Substitutions in a minibinder modelled against a Bacteroides relaxase domain protein

The target is a relaxase/mobilization nuclease domain-containing protein from Bacteroides, and the sequence used may represent a single domain. The site combines a strand, loop and helix near the start of this sequence with strand residues from further along the chain.

Target sequence: MVAKISIGSSLYGALSYNGMKMNRDEGRVLGANKIILPADGHIDIARMVENFNLFMPKMGRTKKPVLHIFLNPHPDDKLTEQQYEILAREYLDKLGFGEQPFIIYKHMDIDRHHIHIVTVNVNEQGKRLNQDFL

Starting binder, 83 residues: MKKFKIDISKKTLEKKAKSLEKKGTEEDMDFYMIAEFLKDAVRKSKSGKVNSSSIQKVFNAFEESEEAKKEFEKIIKEAAKLQ

Predicted complex (target, then binder):
């Protein structure tokens, strides 16, 4: 499995990017932590941003708090969606992000399906979580 | 709200998107996302140009981030000069 982490400033942009993939039937949500996913499957990006903000500091502002994680399983692996979600959750736990708000997406825009995770690298207390142990 | 008034050729935007994608995967997710949205706009266009309304839709995807919006404006101005 190959993992890549990128940081950014736009939570709305990261969620909208993944929403674009889903609108094209090239992605779906596999799971989430601390983010409400509607039962009808309708995704409101602005509401998701508000949901993430509940678990971020109200006064402190990290300039680039948004983490976008790309997980690429080995090409020979034929994983179920449940196995993809387990893989992503294990990775997040190992990274120290298991208690962060996050959303796990599966992308299906190429023959080799892969995982995208949106999370934030700061907790409610304003502490920046270290992603350098990768 | 910023309004874009210029159409940009698909070839110019494709070249810019490839450059941004490399920079984004190495430095900053905002560049990667801009690149992916631009590639989507190029793919959807039926002409040799991406019209100003399509460019505005990409800009609106960054509505909560002034930093990302400034970068997008810079990118579009640079692309307009190159075509």
């Amino acid at each position: 499995m190959v993992a890549k982490i990128s940081i950014g400033s736009s939570l709305y942009g990261a969620l909208s990017y993944n929403g674009m993939k889903m609108n094209r039937d090239e992605g779906r949500v596999l799971g989430a932590n601390k983010i409400i996913l509607p039962a009808d499957g309708h995704i409101d990006i602005a509401r998701m941003v508000e949901n993430f903000n509940l678990f971020m500091p109200k006064m402190g502002r990290t300039k680039k708090p948004v983490l976008h994680i790309f997980l690429n399983p080995h090409p020979d692996d034929k994983l179920t969606e449940q196995q993809y979600e387990i893989l992503a959750r294990e990775y997040l736990d190992k990274l120290g992000f298991g208690e962060q708000p996050f959303i796990i997406y599966k992308h299906m825009d190429i023959d080799r399906h892969h995982i995208h995770i949106v999370t934030v690298n700061v907790n409610e207390q304003g502490k920046r979580l270290n992603q350098d142990f990768l | 709200m910023k309004k874009f008034k210029i159409d940009i050729s698909k070839k110019t935007l494709e070249k810019k998107a490839k450059s941004l994608e490399k920079k984004g995967t190495e430095e900053d997710m905002d560049f990667y996302m801009i690149a992916e949205f631009l590639k989507d706009a190029v793919r959807k266009s039926k002409s040799g140009k991406v019209n100003s309304s399509s460019i505005q839709k990409v800009f609106n995807a960054f509505e909560e981030s002034e930093e990302a919006k400034k970068e997008f404006e810079k990118i579009i101005k640079e692309a307009a000069k190159l075509q």

All structures and outcomes described here are computed, so each comparison reflects a predicted interface and not a measured affinity.

The starting binder engages mainly through helix 2. Its M29 lies against target S6, H68 and F70, and its D30 hydrogen bonds to target S9. Binder Y32, M33, E36, F37 and D40 follow the target helix from G13 to R24, while binder loop residues E64 and S65 meet target S9 to Y12. Each trial modifies the best design so far and is compared with it.

Trial 1 makes E63P, which is disfavored by the calculation. The original glutamate, in a binder loop, only grazes target Y12, and the variant cannot be placed reliably on the target. Proline restricts the backbone and may disturb the neighboring binder E64 and S65.

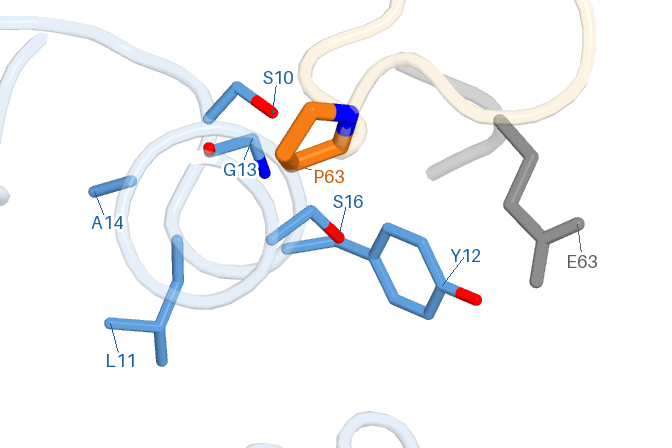
E63P overlaid on the earlier design's pose near target S10 to A14 and S16, with the old side chain gray, the new one orange and target residues blue. These views use one predicted model apiece and draw its polar contacts as dashes; the text follows the consensus of the predictions, so the two can differ.

In trial 2, D30F is inferior by the score. The helix 2 aspartate rests against target G8 and S9 and hydrogen bonds to both the backbone and side chain of S9. The variant has no dependable binding pose. A bulky ring unable to form those bonds probably suits this polar loop poorly.

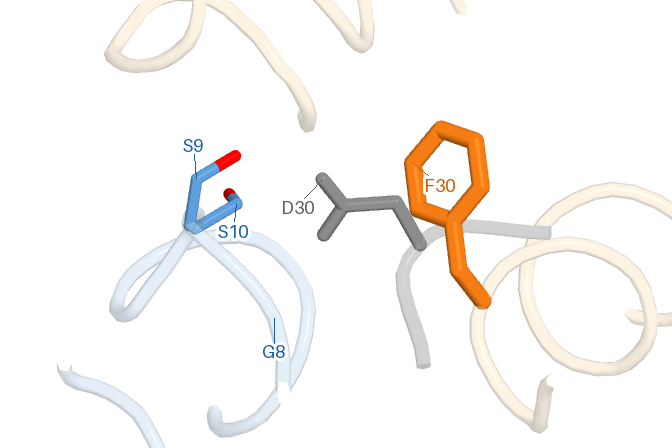
D30F beside target G8, S9 and S10.

Trial 3 combines Y32F, D40N and F62I, and the result is expected to be a weaker binder. Originally, binder Y32 hydrogen bonds to target Y17 and contacts F70, binder D40 lies on target M20 and forms a salt bridge with R24, and binder F62 skims target S10 and G13. The variant's placement is uncertain, and the effects of losing a hydroxyl, a charge and a ring cannot be separated. The starting design remains the best so far.

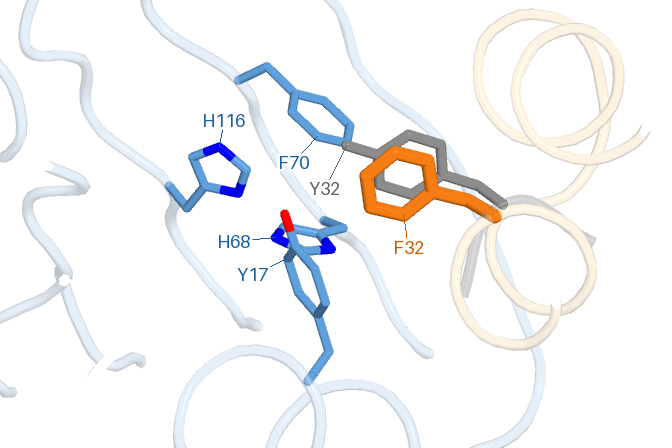
Y32F with target Y17, H68, F70 and H116.

Trial 4 introduces A61I in helix 3, and the calculation strongly favors it. Alanine makes glancing contact with target S10, Y12 and G13, and isoleucine extends this light contact to S16. Elsewhere, binder M29 loses its packing and backbone hydrogen bond with target S6, and binder Y32 loses its hydrogen bond to target Y17. The branched side chain may fill space beside the target helix, although the contacts do not explain so large a gain. A61I is carried forward.

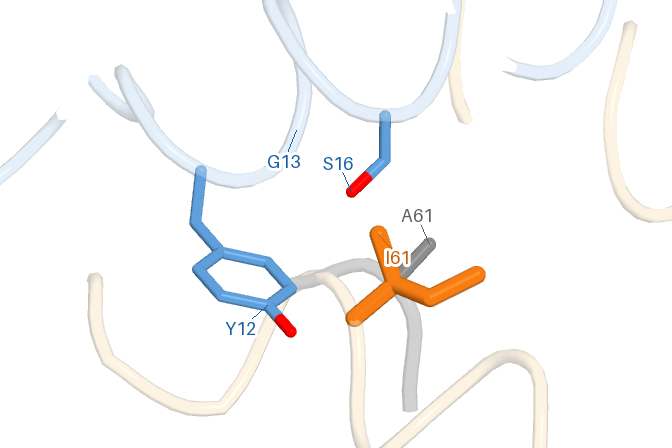
A61I near target Y12, G13 and S16.

In trial 5, T25E in helix 1 is superior by the score and is retained. Both threonine and glutamate only brush target K4. A negative charge near this lysine could offer some attraction, but no salt bridge is seen.

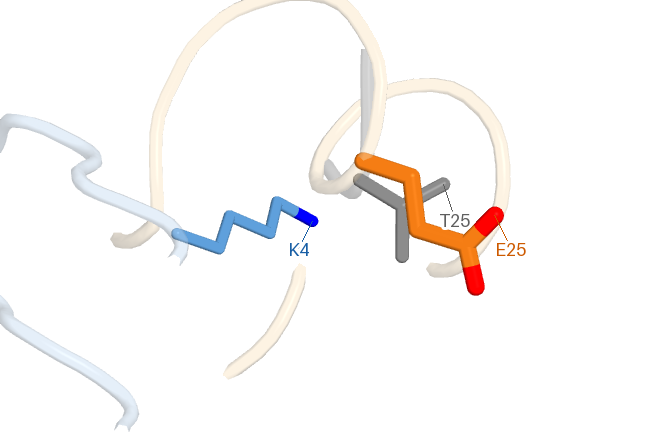
T25E and target K4.

Trial 6 brings together Y32V, E64D and E67K, giving what is expected to be a stronger binder. Valine gives up the tyrosine's packing against target Y17, and lysine in helix 4 loses the glutamate's faint contact with target S9. The shorter aspartate at binder position 64 keeps the hydrogen bonds to target S10 and the Y12 backbone, adds bonding to the L11 backbone, and rests on S10 instead of Y12. Binder D30 and F62 also settle against target S10, and binder M29 regains its packing on target S6. A closer fit around the target loop is plausible, but no single substitution can be credited. All three are carried forward.

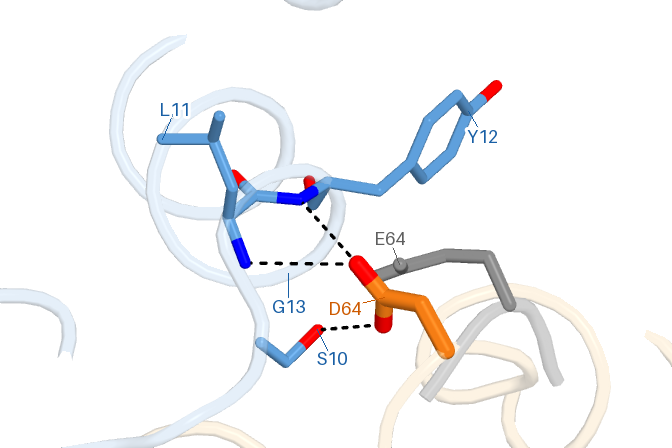
E64D alongside target S10, L11, Y12 and G13.

Trial 7, F37W, is strongly disfavored by the calculation. The helix 2 phenylalanine lies across target S16, Y17 and M20, whereas tryptophan keeps S16 and M20 but loses Y17. The larger ring system probably fits this face of the helix less well.

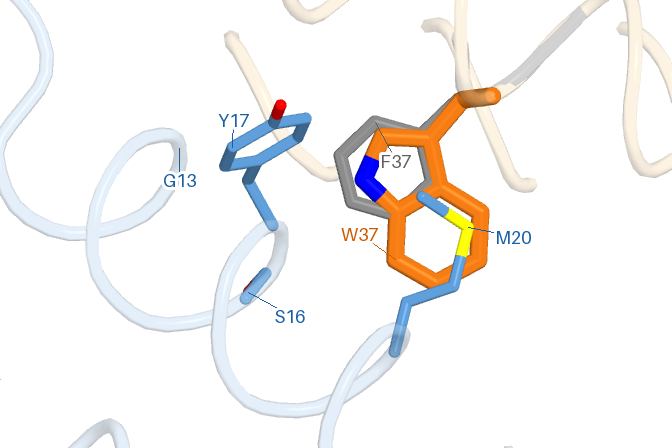
F37W with target G13, S16, Y17 and M20.

With D28A, trial 8 yields a design expected to be a much weaker binder. The loop aspartate lightly touches target I7 and G8, and alanine is similarly marginal at S6 and I7. Binder E25 gains a backbone hydrogen bond to target K4, binder M29 trades target S6 for Y17, and binder D30 and F62 lose their packing against target S10. These shifts suggest that aspartate helps position the start of helix 2, perhaps by capping it.

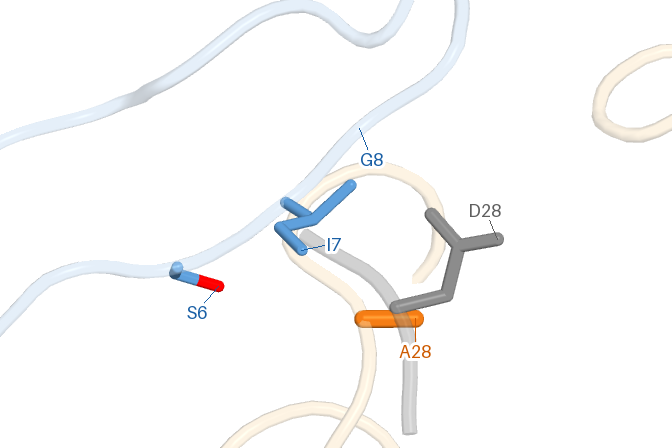
D28A near target S6, I7 and G8.

Trial 9 makes D40E, which leaves the score essentially unchanged and is not adopted. Either acid lies against target M20 and forms a salt bridge with R24. The flexible arginine can presumably accommodate the extra length.

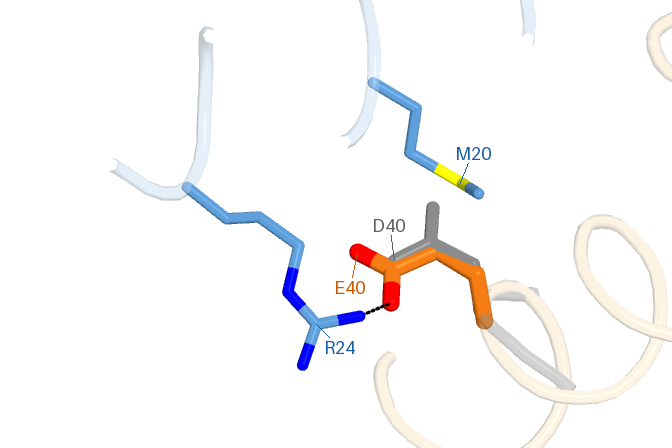
D40E beside target M20 and R24.

In trial 10, E63R is neither favored nor disfavored. The glutamate now has no persistent target contact, whereas arginine rests on target Y12. Binder D64 also gains packing on Y12, while binder D30 loses its packing on target S10. Charge at this position appears to matter little, consistent with a backbone explanation for the earlier proline result. The glutamate stays.

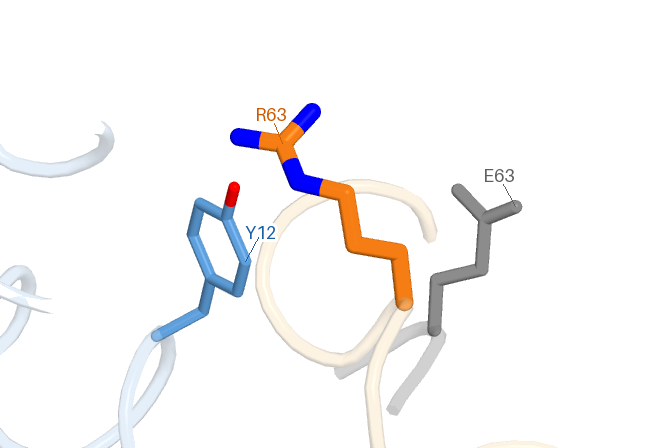
E63R and target Y12.

Trial 11 tests D30S, which scores about level with the best design so far and is not kept. Serine preserves the hydrogen bonds to target S9 and the backbone of S9 and S10, but lacks the aspartate's packing along G8 to S10. Binder D28 picks up packing on target G8 and hydrogen bonds to S9, while binder M33 loses its packing on target G13. Together with D30F, this suggests that compact size and hydrogen bonding matter more here than charge.

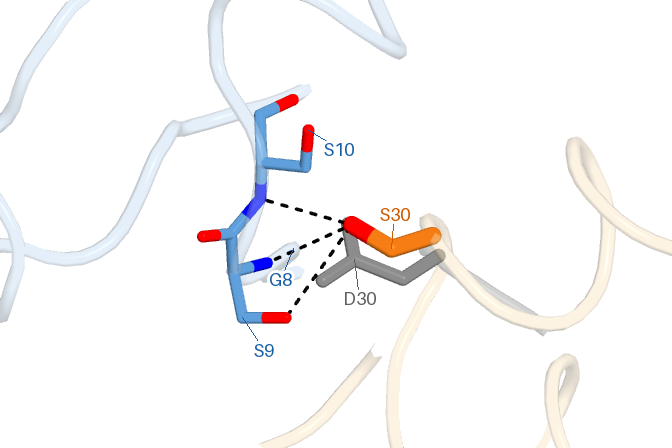
D30S with target G8, S9 and S10.

Trial 12 combines M29F, R43L and I61L and is inferior by the score. Phenylalanine reproduces the methionine's contacts with target S6, H68 and F70, and the main-chain hydrogen bond to I7 persists. Binder L43 removes a positive charge close to target R24. Binder L61 sits more firmly than isoleucine on target Y12 and S16 and forms a main-chain hydrogen bond with G13, although binder D30 loses its packing on target S10. These mostly benign-looking changes do not explain the decline, and the set is discarded.

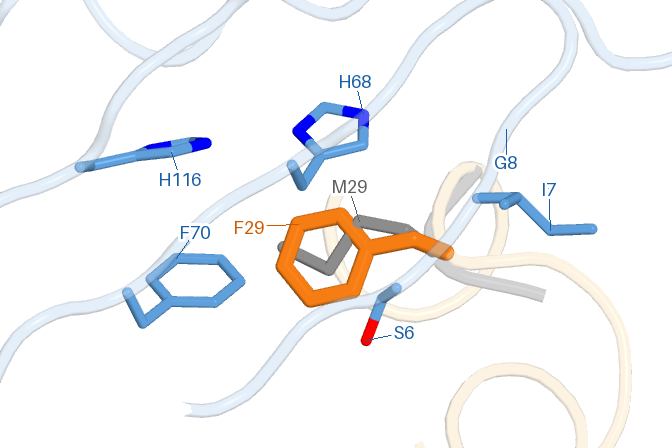
M29F among target S6, I7, G8, H68, F70 and H116.

In trial 13, T12V makes no appreciable difference to the calculation and is not retained. Neither residue at this helix 1 position holds a lasting contact with the target, so exchanging a hydroxyl for a methyl group probably leaves the interface undisturbed.

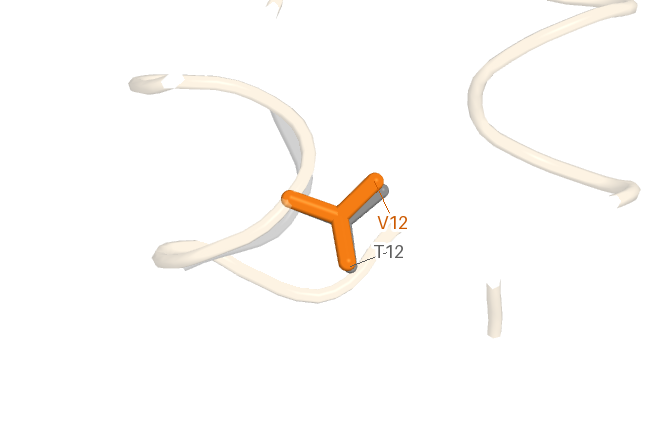
T12V, with no target residue close enough to be drawn.

Trial 14 introduces S19A, M33D and F37L, a combination the calculation heavily disfavors. Binder S19 has no stable target contact, but binder M33 lies against target G13, A14, Y17 and H68, and binder F37 covers target S16, Y17 and M20. No reliable bound arrangement emerges for the variant. Burying a charge in place of methionine could be costly, as could removing the aromatic ring, but neither effect is isolated.

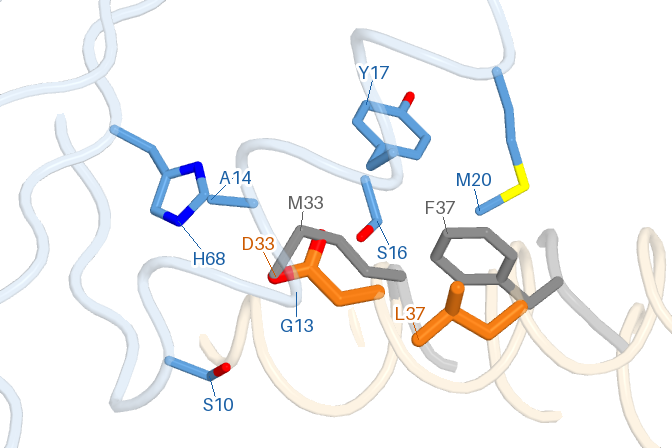
M33D and F37L with target S10, G13, A14, S16, Y17, M20 and H68.

The D40L variant of trial 15 is expected to be a far weaker binder. Leucine keeps the contact with target M20 but cannot form the salt bridge to R24. Since glutamate preserves both the bridge and the score, the negative charge is probably the important feature.

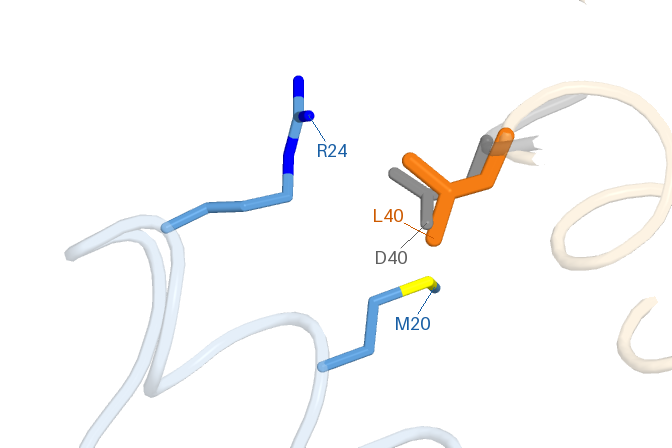
D40L near target M20 and R24.

Trial 16 makes M33F, E36D and I61F, which together are markedly inferior by the score. Binder F33 retains target A14, Y17 and H68 but exchanges G13 for H116. Binder D36 stays against target Y17 and adds a salt bridge to R24. Binder F61 rests on target S16 in place of the isoleucine's broad, light contact, and binder F62 loses its packing on target S10. The added rings may crowd the interface, though the trial cannot assign the loss to any one substitution.

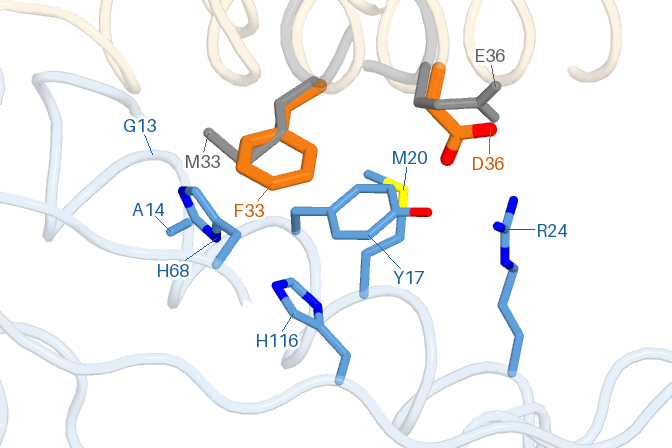
M33F and E36D with target G13, A14, Y17, M20, R24, H68 and H116.

In trial 17, the calculation strongly disfavors D28V. Valine only grazes target S6, much as aspartate grazes I7 and G8, so direct contacts do not account for the result. As with alanine, the likely cost is the loss of a polar, charged group just before helix 2. Attraction to target K64, its salt bridge partner in the starting design, might also contribute to the aspartate's value.

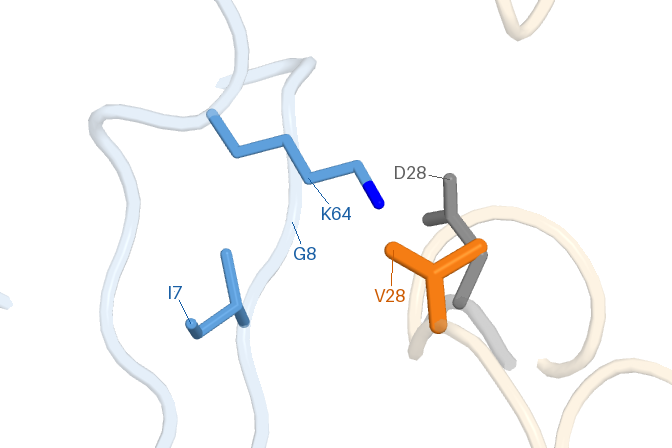
D28V near target I7, G8 and K64.

Trial 18 makes I61F alone, and the variant is far inferior by the score. Compared with isoleucine, phenylalanine lies more closely against target Y12 and S16 and adds a main-chain hydrogen bond with G13, while binder D30 loses its packing on target S10. This substitution is therefore enough for a large decline despite its firmer local contacts, possibly because the ring shifts how the rest of the binder sits.

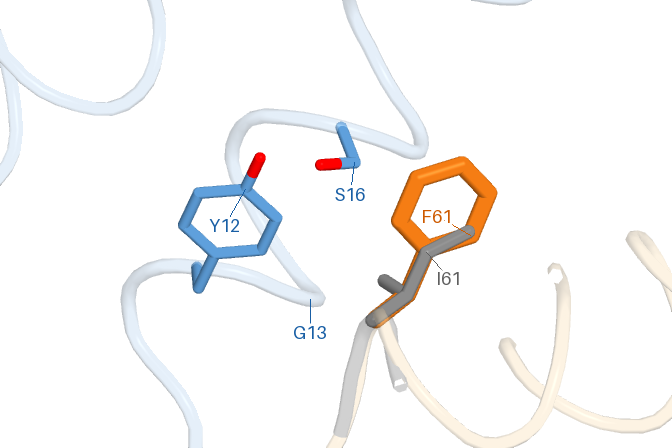
I61F beside target Y12, G13 and S16.

The best design overall is that of trial 6, carrying T25E, Y32V, A61I, E64D and E67K. It is strongly favored over the starting design, and its interface is predicted with confidence.

Final binder: MKKFKIDISKKTLEKKAKSLEKKGEEEDMDFVMIAEFLKDAVRKSKSGKVNSSSIQKVFNIFEDSEKAKKEFEKIIKEAAKLQ

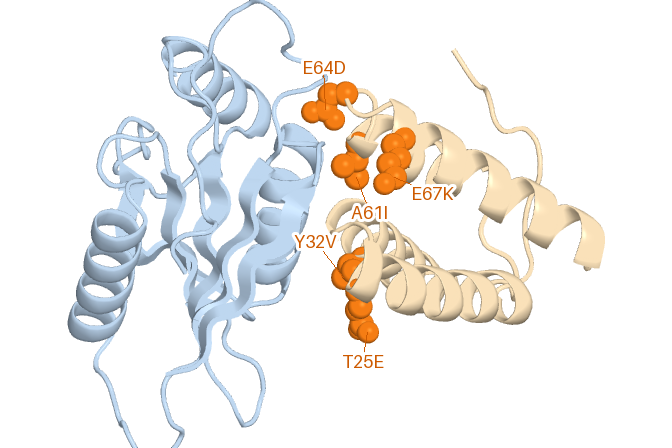
The final complex, with the target pale blue, the binder pale orange and side chains that differ from the start shown as orange spheres.

Against this target, the predictions favor nonpolar packing along binder helix 2, flanked by polar contacts. Binder M29 covers target S6, H68 and F70 while its backbone bonds to I7. Binder M33 fits against target G13, A14, Y17 and H68, and binder F37 spans target S16, Y17 and M20, with binder E36 also on Y17. Binder position 40 calls for an acid, either aspartate or glutamate, to pair with target R24. Around target S9 to Y12, the favored pattern is small hydrogen-bonding side chains: aspartate or serine at binder position 30, together with D64 and S65, beside the packing of F62.

Lightly contacting binder positions matter too, with the predictions favoring isoleucine at 61, aspartate at 28 and glutamate at 25. They argue against phenylalanine at 30 or 61, tryptophan at 37, proline at 63, and nonpolar replacements for the acids at 28 and 40.